# Mutating a nanobody against a cyanobacterial four helix bundle protein

The target is a four helix bundle protein from Cyanophyceae: MGGTPKTALPPQDRAASLTDQIRRSSRSVCANLAEAWRKRRYKAAFVAKLNDCEAEAAETQVWLTFAVKCQYLTVEEVRELYGNYNQILSGLVKMIINPDNWLLD

The starting nanobody, numbered sequentially along its chain: EVQLVESGGGLVQPGGSLTLSCAASGFTGKVDNMAWYRQAPGKKRELVAGIFSFGLAFYMDSVKGRFTISRDNAKNSVYLQMNSLRAEDTAVYYCAAVLKKNGRLHEYWGQGTLVTVSS

In silico complex, binder last:
């Protein structure tokens, strides 16, 4: 009966796990933007990748919100990054609504 | 005539830093999207980083966290800050910019600037 059960992560392990989620979501936004960039001659493919970018950017904001609520990051630490993602989302919507303005000939 | 002029290339040791600049001129209107590409000897030209006119930037995986693309729309210029340089970053770096000409978007290229990372 002498062992300590391996059941709960320490608070620092939960912060590290959430940080990993934020990094993964961020990398996915970059990957999808690079794919959209490569598809600028193909309207349907371009818009599809922009929609993927939009979903991943929104997901990153959700993870940032969780990091603040769980006190792993402060509001000051995430304010600029969250705002940057708002601007990213606004730009993606502009392209998705009017993709012809962004396609290469 | 449209011109893209790159500068800032050179010889640097591994772990070092360089800043590349590119200015677009010879046109009317706004520069749209801008990017940096590179071509190493014997390899295909590859996208390094891109930046949209509204400031959204993205990077190839191997340079993310080390390189930063930025732009100054008032100067029609794009920059690439390259940190923690490695031998595999050795290449000719090309600036590309999207411009509207005759109602259509076209991508224009600079002549390139050589970056050599060597000990």

Every structure and binding outcome here is a computational prediction, with nothing measured.

## 1. What does N33V do in CDR1?

Result: The mutation is predicted to be strongly deleterious. The binder's N33 rests against target W37, and with valine there, no reliable complex emerges. Valine branches close to the backbone, which may fit poorly beside the tryptophan ring.

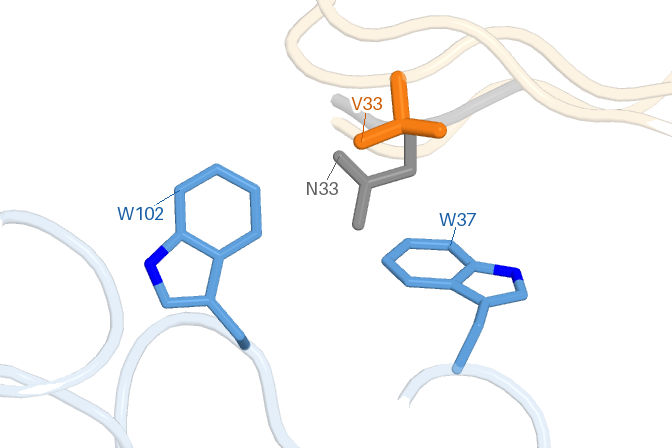
N33V near target W37 and W102, with the old side chain gray, the new one orange and target residues blue. Here and below, any dashes link polar atoms that lie close in one sampled model; the text counts only contacts that most of the models share.

## 2. How does E107W fare in CDR3?

Result: Predicted binding is much weaker. The binder's E107 forms a salt bridge with target R40. Tryptophan cannot supply that negative charge, which, along with its bulk, may explain why this candidate has no convincing placement.

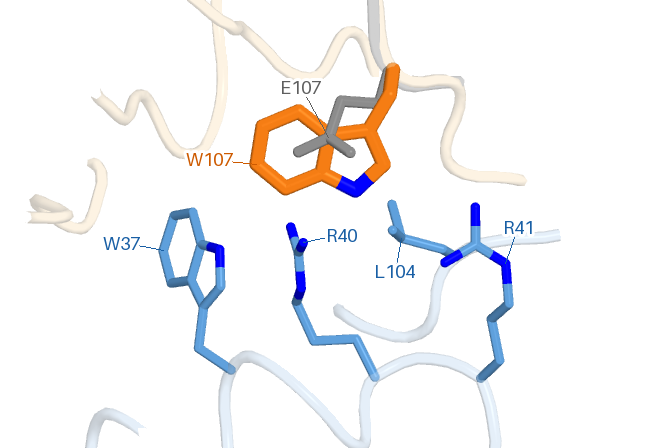
E107W overlaid on the earlier pose, near target W37, R40, R41 and L104.

## 3. What happens with V98D in CDR3?

Result: Predicted binding is stronger, and this candidate becomes the current lead. Valine lies against target L104, whereas aspartate makes a salt bridge with target R40. That arginine appears to welcome a second acidic partner alongside the binder's E107.

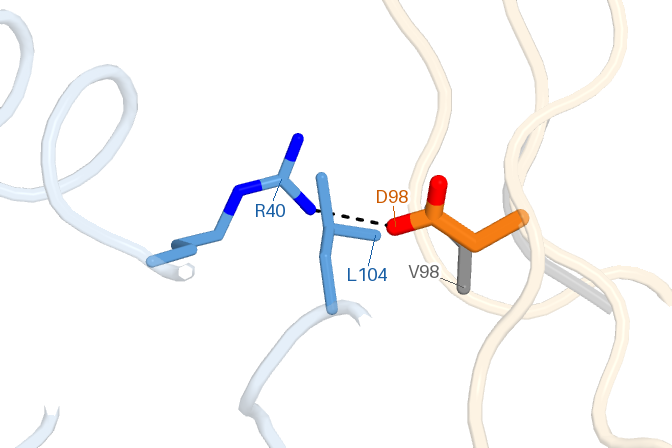
V98D beside target R40 and L104.

## 4. What comes of pairing F58I with R104H?

Result: The pair is predicted to be deleterious. Isoleucine keeps the phenylalanine's contacts with target L33 and W37 but loses A34. Histidine still meets target D105, though without arginine's salt bridge. Either loss could be responsible.

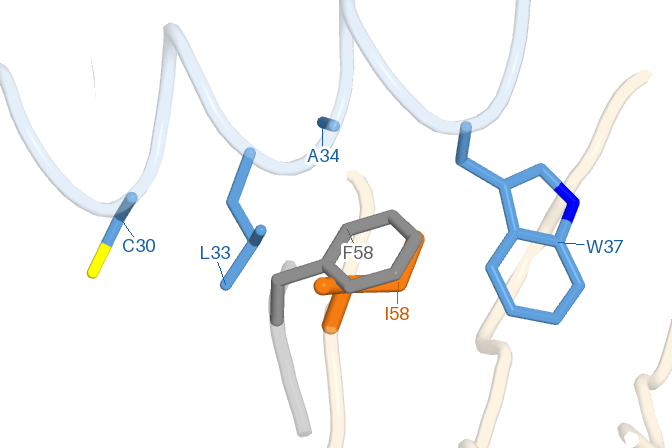
F58I beside target C30, L33, A34 and W37.

## 5. How do D32M, A35I, K100N and E107F act together?

Result: Predicted binding weakens sharply. In the current lead, D32 and K100 only graze the target, A35 sits against target W37, and E107 engages target R40 and L104. The candidate has no dependable pose, so crowding at W37 and the missing acid are only possible causes.

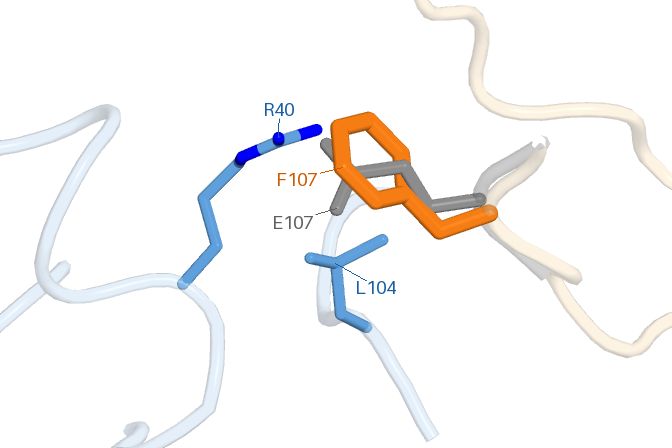
E107F overlaid on the earlier pose, near target R40 and L104.

## 6. What about K30S, N33G, S53D and A57T?

Result: This set is predicted to be beneficial, and all four mutations enter the current lead. Binder N33 lay against target W37 and W102, while glycine only brushes W37. Position 30 still has no lasting contact, position 53 still skims target W102, and T57 now just reaches target L33.

Elsewhere, the binder's L47 gains contact with target R38. Removing the side chain at 33 may let the surfaces settle together, but no single mutation can take the credit.

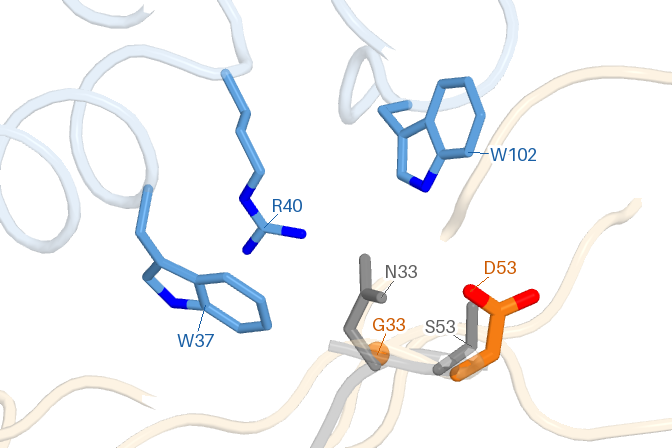
N33G and S53D near target W37, R40 and W102.

## 7. What does F54L do in CDR2?

Result: Binding is predicted to be far weaker. The binder's F54 covers target G91, M95 and W102, but leucine hardly reaches G91. Binder F52 also loses target W102, and binder H106 loses target D105, suggesting a disturbance that spreads across the interface.

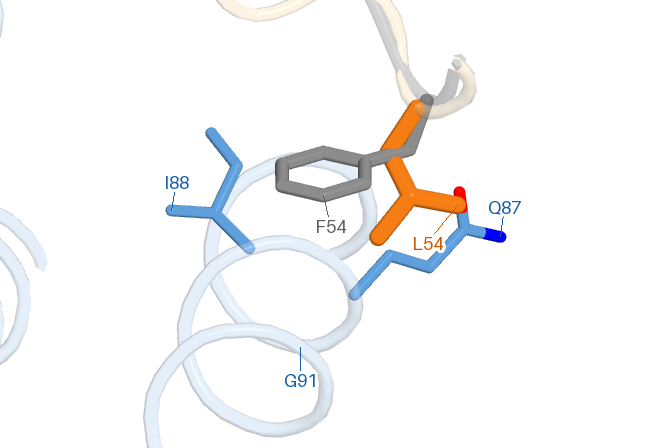
F54L near target Q87, I88 and G91, with the old binder overlaid on the new pose.

## 8. How does F52V fare in CDR2?

Result: The mutation is predicted to be highly deleterious. The binder's F52 spans target L33, W37, M95 and W102, while valine retains only the tryptophans. Target W37 also loses its contact with binder A35 and its hydrogen bond with binder Y37. Valine seems too small for this hydrophobic patch.

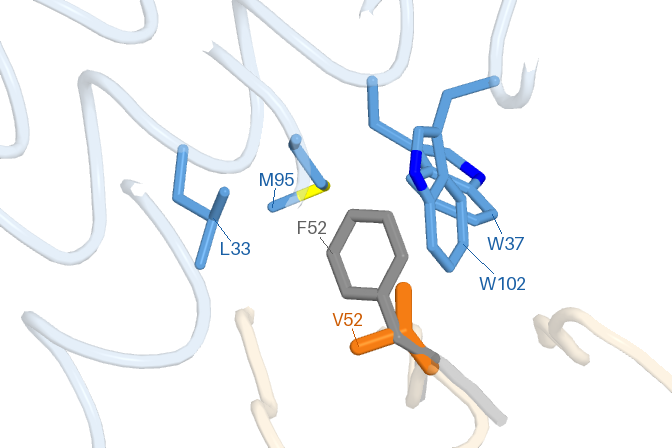
F52V among target L33, W37, M95 and W102.

## 9. What follows from F58M with K100L?

Result: Predicted binding is much weaker. The current lead's F58 lies across target L33, A34 and W37, whereas K100 merely skims target N101. Losing the rigid ring is the likelier cause, but the mutations come together and yield no trustworthy pose.

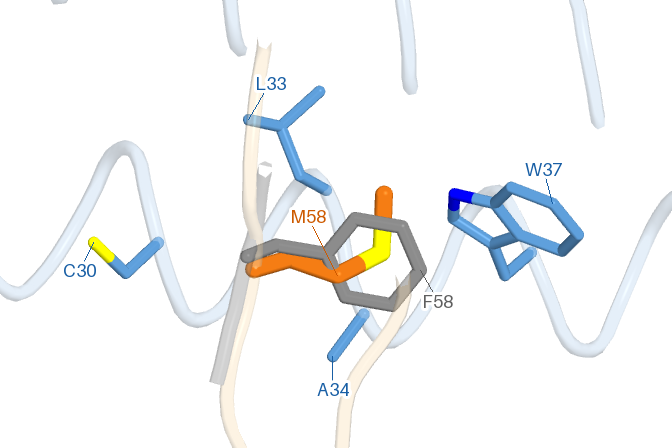
F58M beside target C30, L33, A34 and W37.

## 10. What does F54I do in CDR2?

Result: The mutation is predicted to be beneficial and joins the current lead. Isoleucine keeps target G91 and M95 but releases W102, which now hydrogen bonds with binder D53. Binder F52 trades target W102 for F46, and binder L56 gains target G91.

Since leucine fares so differently at the same size, shape probably matters here. Isoleucine's earlier branch may suit the helix surface around G91.

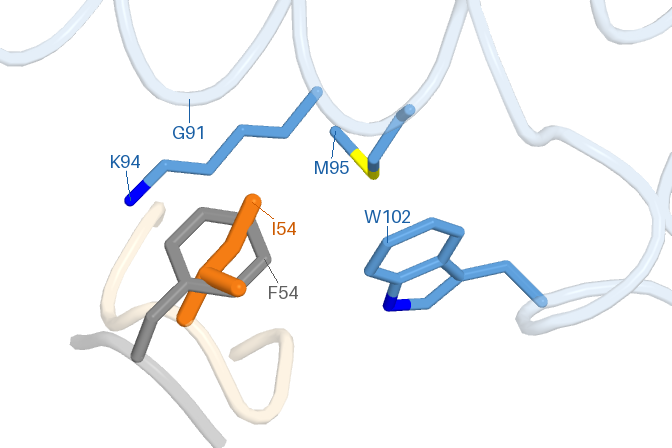
F54I near target G91, K94, M95 and W102.

## 11. How do G29I, G33D, D98A and H106K combine?

Result: Together they are predicted to be strongly deleterious. Alanine gives up the salt bridge to target R40, and lysine loses histidine's contact with target D105. Binder D33 presses a charge against target W37, while position 29 stays uninvolved. A new hydrogen bond from binder K100 to target N101 apparently cannot compensate.

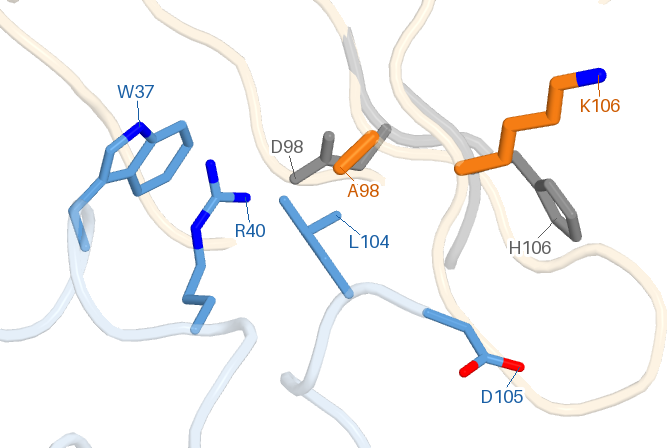
D98A and H106K near target W37, R40, L104 and D105.

## 12. What happens with D98V, R104N, L105F and H106R?

Result: Predicted binding falls steeply. The mutations remove the charges that pair with target R40 and D105. They also alter binder H106, which touches D105, and enlarge binder L105, which nestles against target W102, L103 and L104. Without a credible pose, these effects cannot be separated.

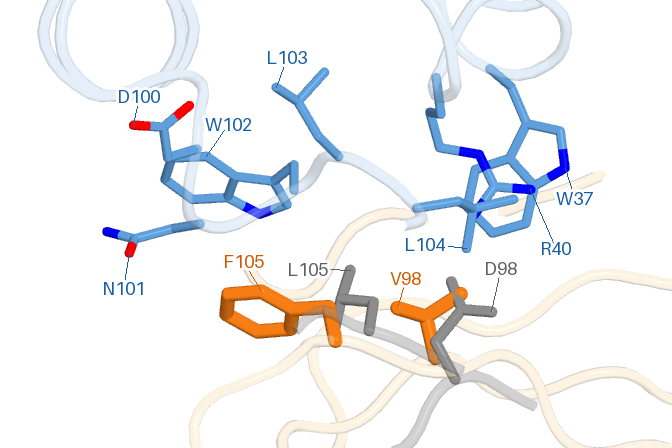
L105F and D98V near target residues including R40, W102, L103 and L104.

## 13. What comes of pairing D32S with H106R?

Result: Predicted binding is stronger, so both pass into the current lead. Serine lightly touches target N101 and W102, where aspartate had no stable contact. Arginine exchanges histidine's contact with target D105 for a glancing one with L104.

The benefit may be indirect, as binder F52 regains target W102 and binder D98 now rests on target L104. Neither mutation is tested alone.

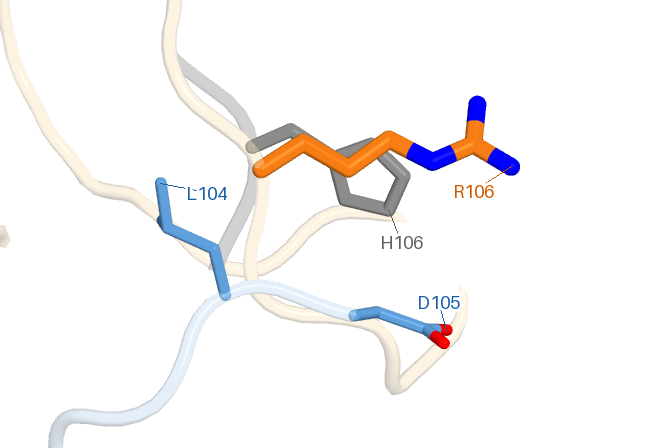
H106R beside target L104 and D105.

## 14. How does D98F fare in CDR3?

Result: This change is predicted to be severely deleterious. The binder's D98 fits against target W37 and L104 while pairing with R40. Phenylalanine is bulkier and uncharged, and no reliable complex forms. Despite its hydrophobic neighbours, the site seems to prefer a small acid.

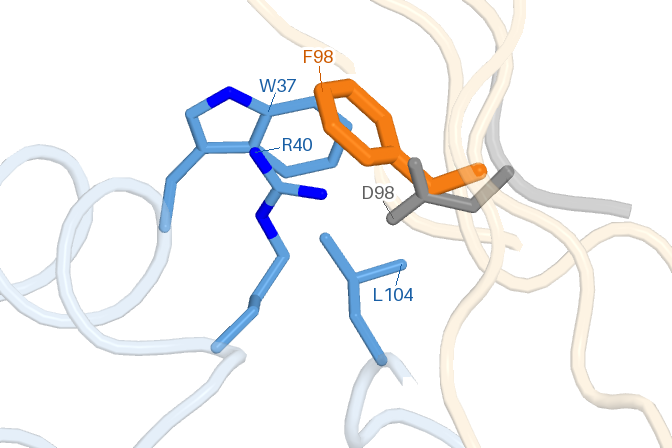
D98F overlaid on the earlier pose, near target W37, R40 and L104.

## 15. What about G33V with F52I?

Result: Much weaker binding is predicted. In the current lead, G33 grazes target W37 and F52 contacts target W37, M95 and W102. The candidate's placement is uncertain, but candidates 1 and 8 suggest that both valine at 33 and losing the ring at 52 could hurt.

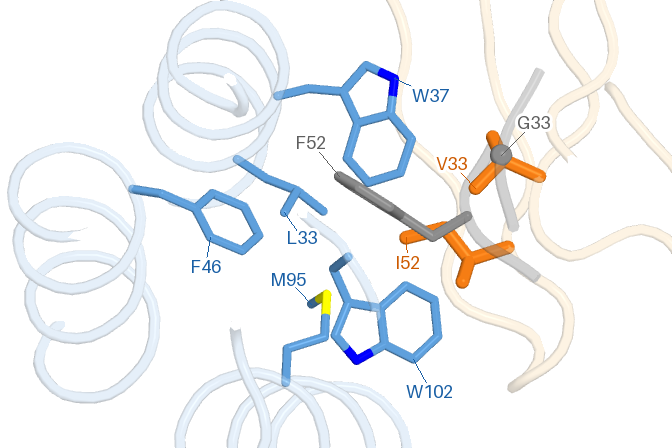
F52I and G33V among target L33, W37, F46, M95 and W102.

## 16. What do D98W and L105S do together?

Result: The pair is predicted to be highly deleterious. Tryptophan removes an acid facing target R40, and serine removes the hydrophobic side chain lying on target W102 and L104. Serine could in principle keep leucine's backbone hydrogen bond to target D105, but there is no dependable pose to check.

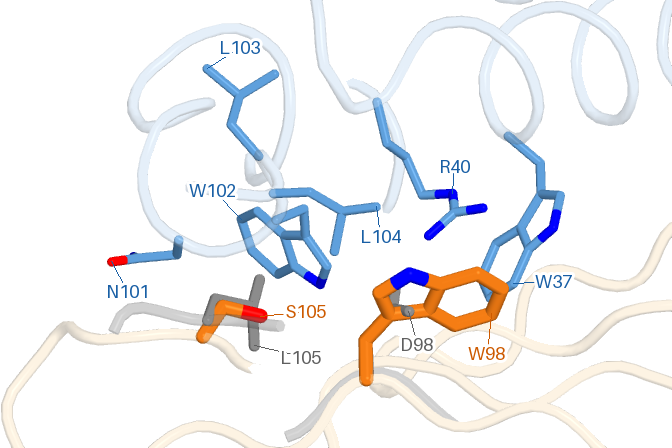
L105S and D98W overlaid on the earlier pose, near target residues including W37, R40, W102 and L104.

## 17. What does R104K do in CDR3?

Result: The mutation is predicted to be neutral and is not kept. Lysine still touches target D105 but loses the salt bridge, which binder R106 takes up. That handover may explain the unchanged outcome.

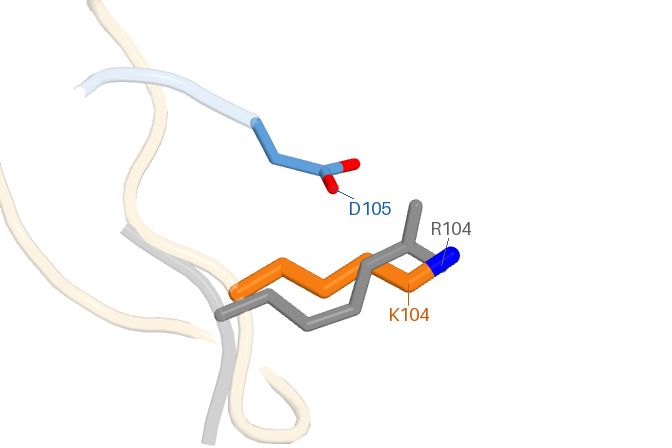
R104K beside target D105.

## 18. How do Y59V, R104H, R106M and E107D combine?

Result: Predicted binding is far weaker. The set removes both binder arginines near target D105, shortens the acid that reaches target R40, and replaces the tyrosine resting on target C30. Any of these could contribute, and no convincing complex emerges to distinguish them.

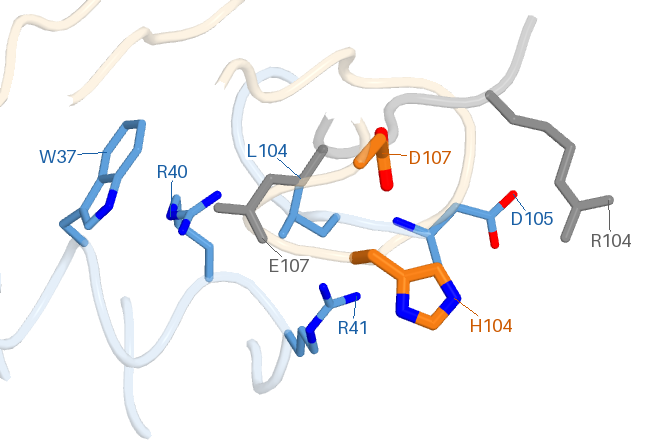
E107D and R104H overlaid on the earlier pose, near target residues including R40, L104 and D105.

## 19. What happens with S32N, G33D, D98S and L99V?

Result: This combination is predicted to be strongly deleterious. The binder shifts, and none of the four new residues keeps steady contact with the target. Gone are D98's salt bridge to target R40, binder L56's contact with target L33, and binder E107's with target L104. Losing the acid at 98 plausibly contributes.

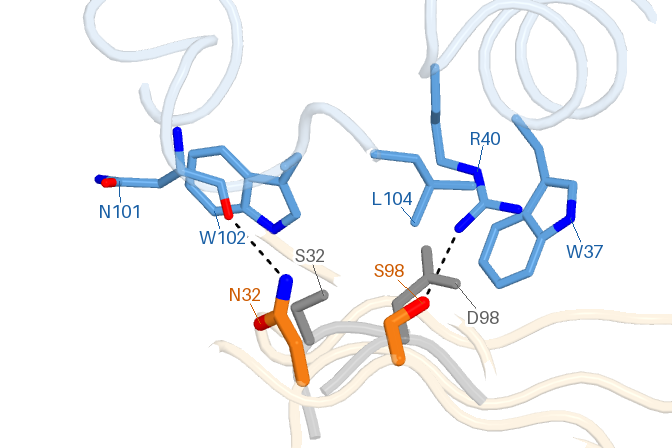
D98S and S32N near target W37, R40, N101, W102 and L104.

## What this target wants from a binder

The best design is candidate 13, carrying K30S, D32S, N33G, S53D, F54I, A57T, V98D and H106R. Its interface is modelled with confidence, and its predicted binding is much stronger than the starting nanobody's.

Its sequence is: EVQLVESGGGLVQPGGSLTLSCAASGFTGSVSGMAWYRQAPGKKRELVAGIFDIGLTFYMDSVKGRFTISRDNAKNSVYLQMNSLRAEDTAVYYCAADLKKNGRLREYWGQGTLVTVSS

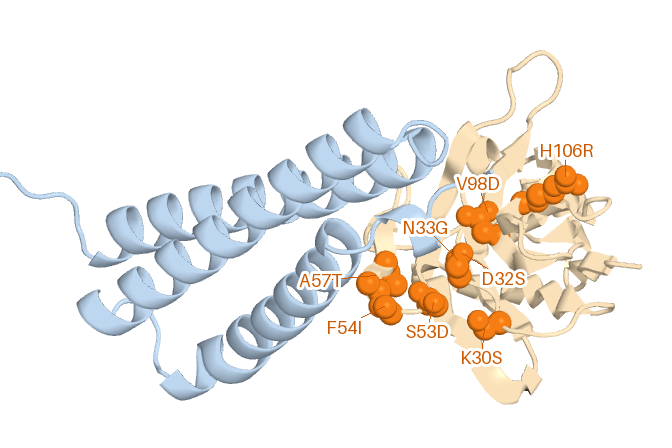
The final complex, with the target pale blue, the binder pale orange and side chains that differ from the start as orange spheres.

The predictions favor a hydrophobic cover over the target's helices, centred on W37. Binder A35, L47, F52 and F58 surround that tryptophan, and binder Y37 hydrogen bonds to it. An aromatic ring looks important at 52 and probably at 58. Near target G91 and M95, isoleucine is the preferred residue tried at 54, flanked by binder L56 and by D53's hydrogen bond to target W102.

Along the target's loops, the predictions favor complementary charges: acids at binder 98 and 107 for target R40, and a positive side chain at 104 or 106 for target D105. Binder L105 adds hydrophobic contact and a backbone hydrogen bond.

They argue against valine at binder 33, where the best design has glycine, and against valine at 52, leucine at 54, or an aromatic ring replacing either acid that faces target R40.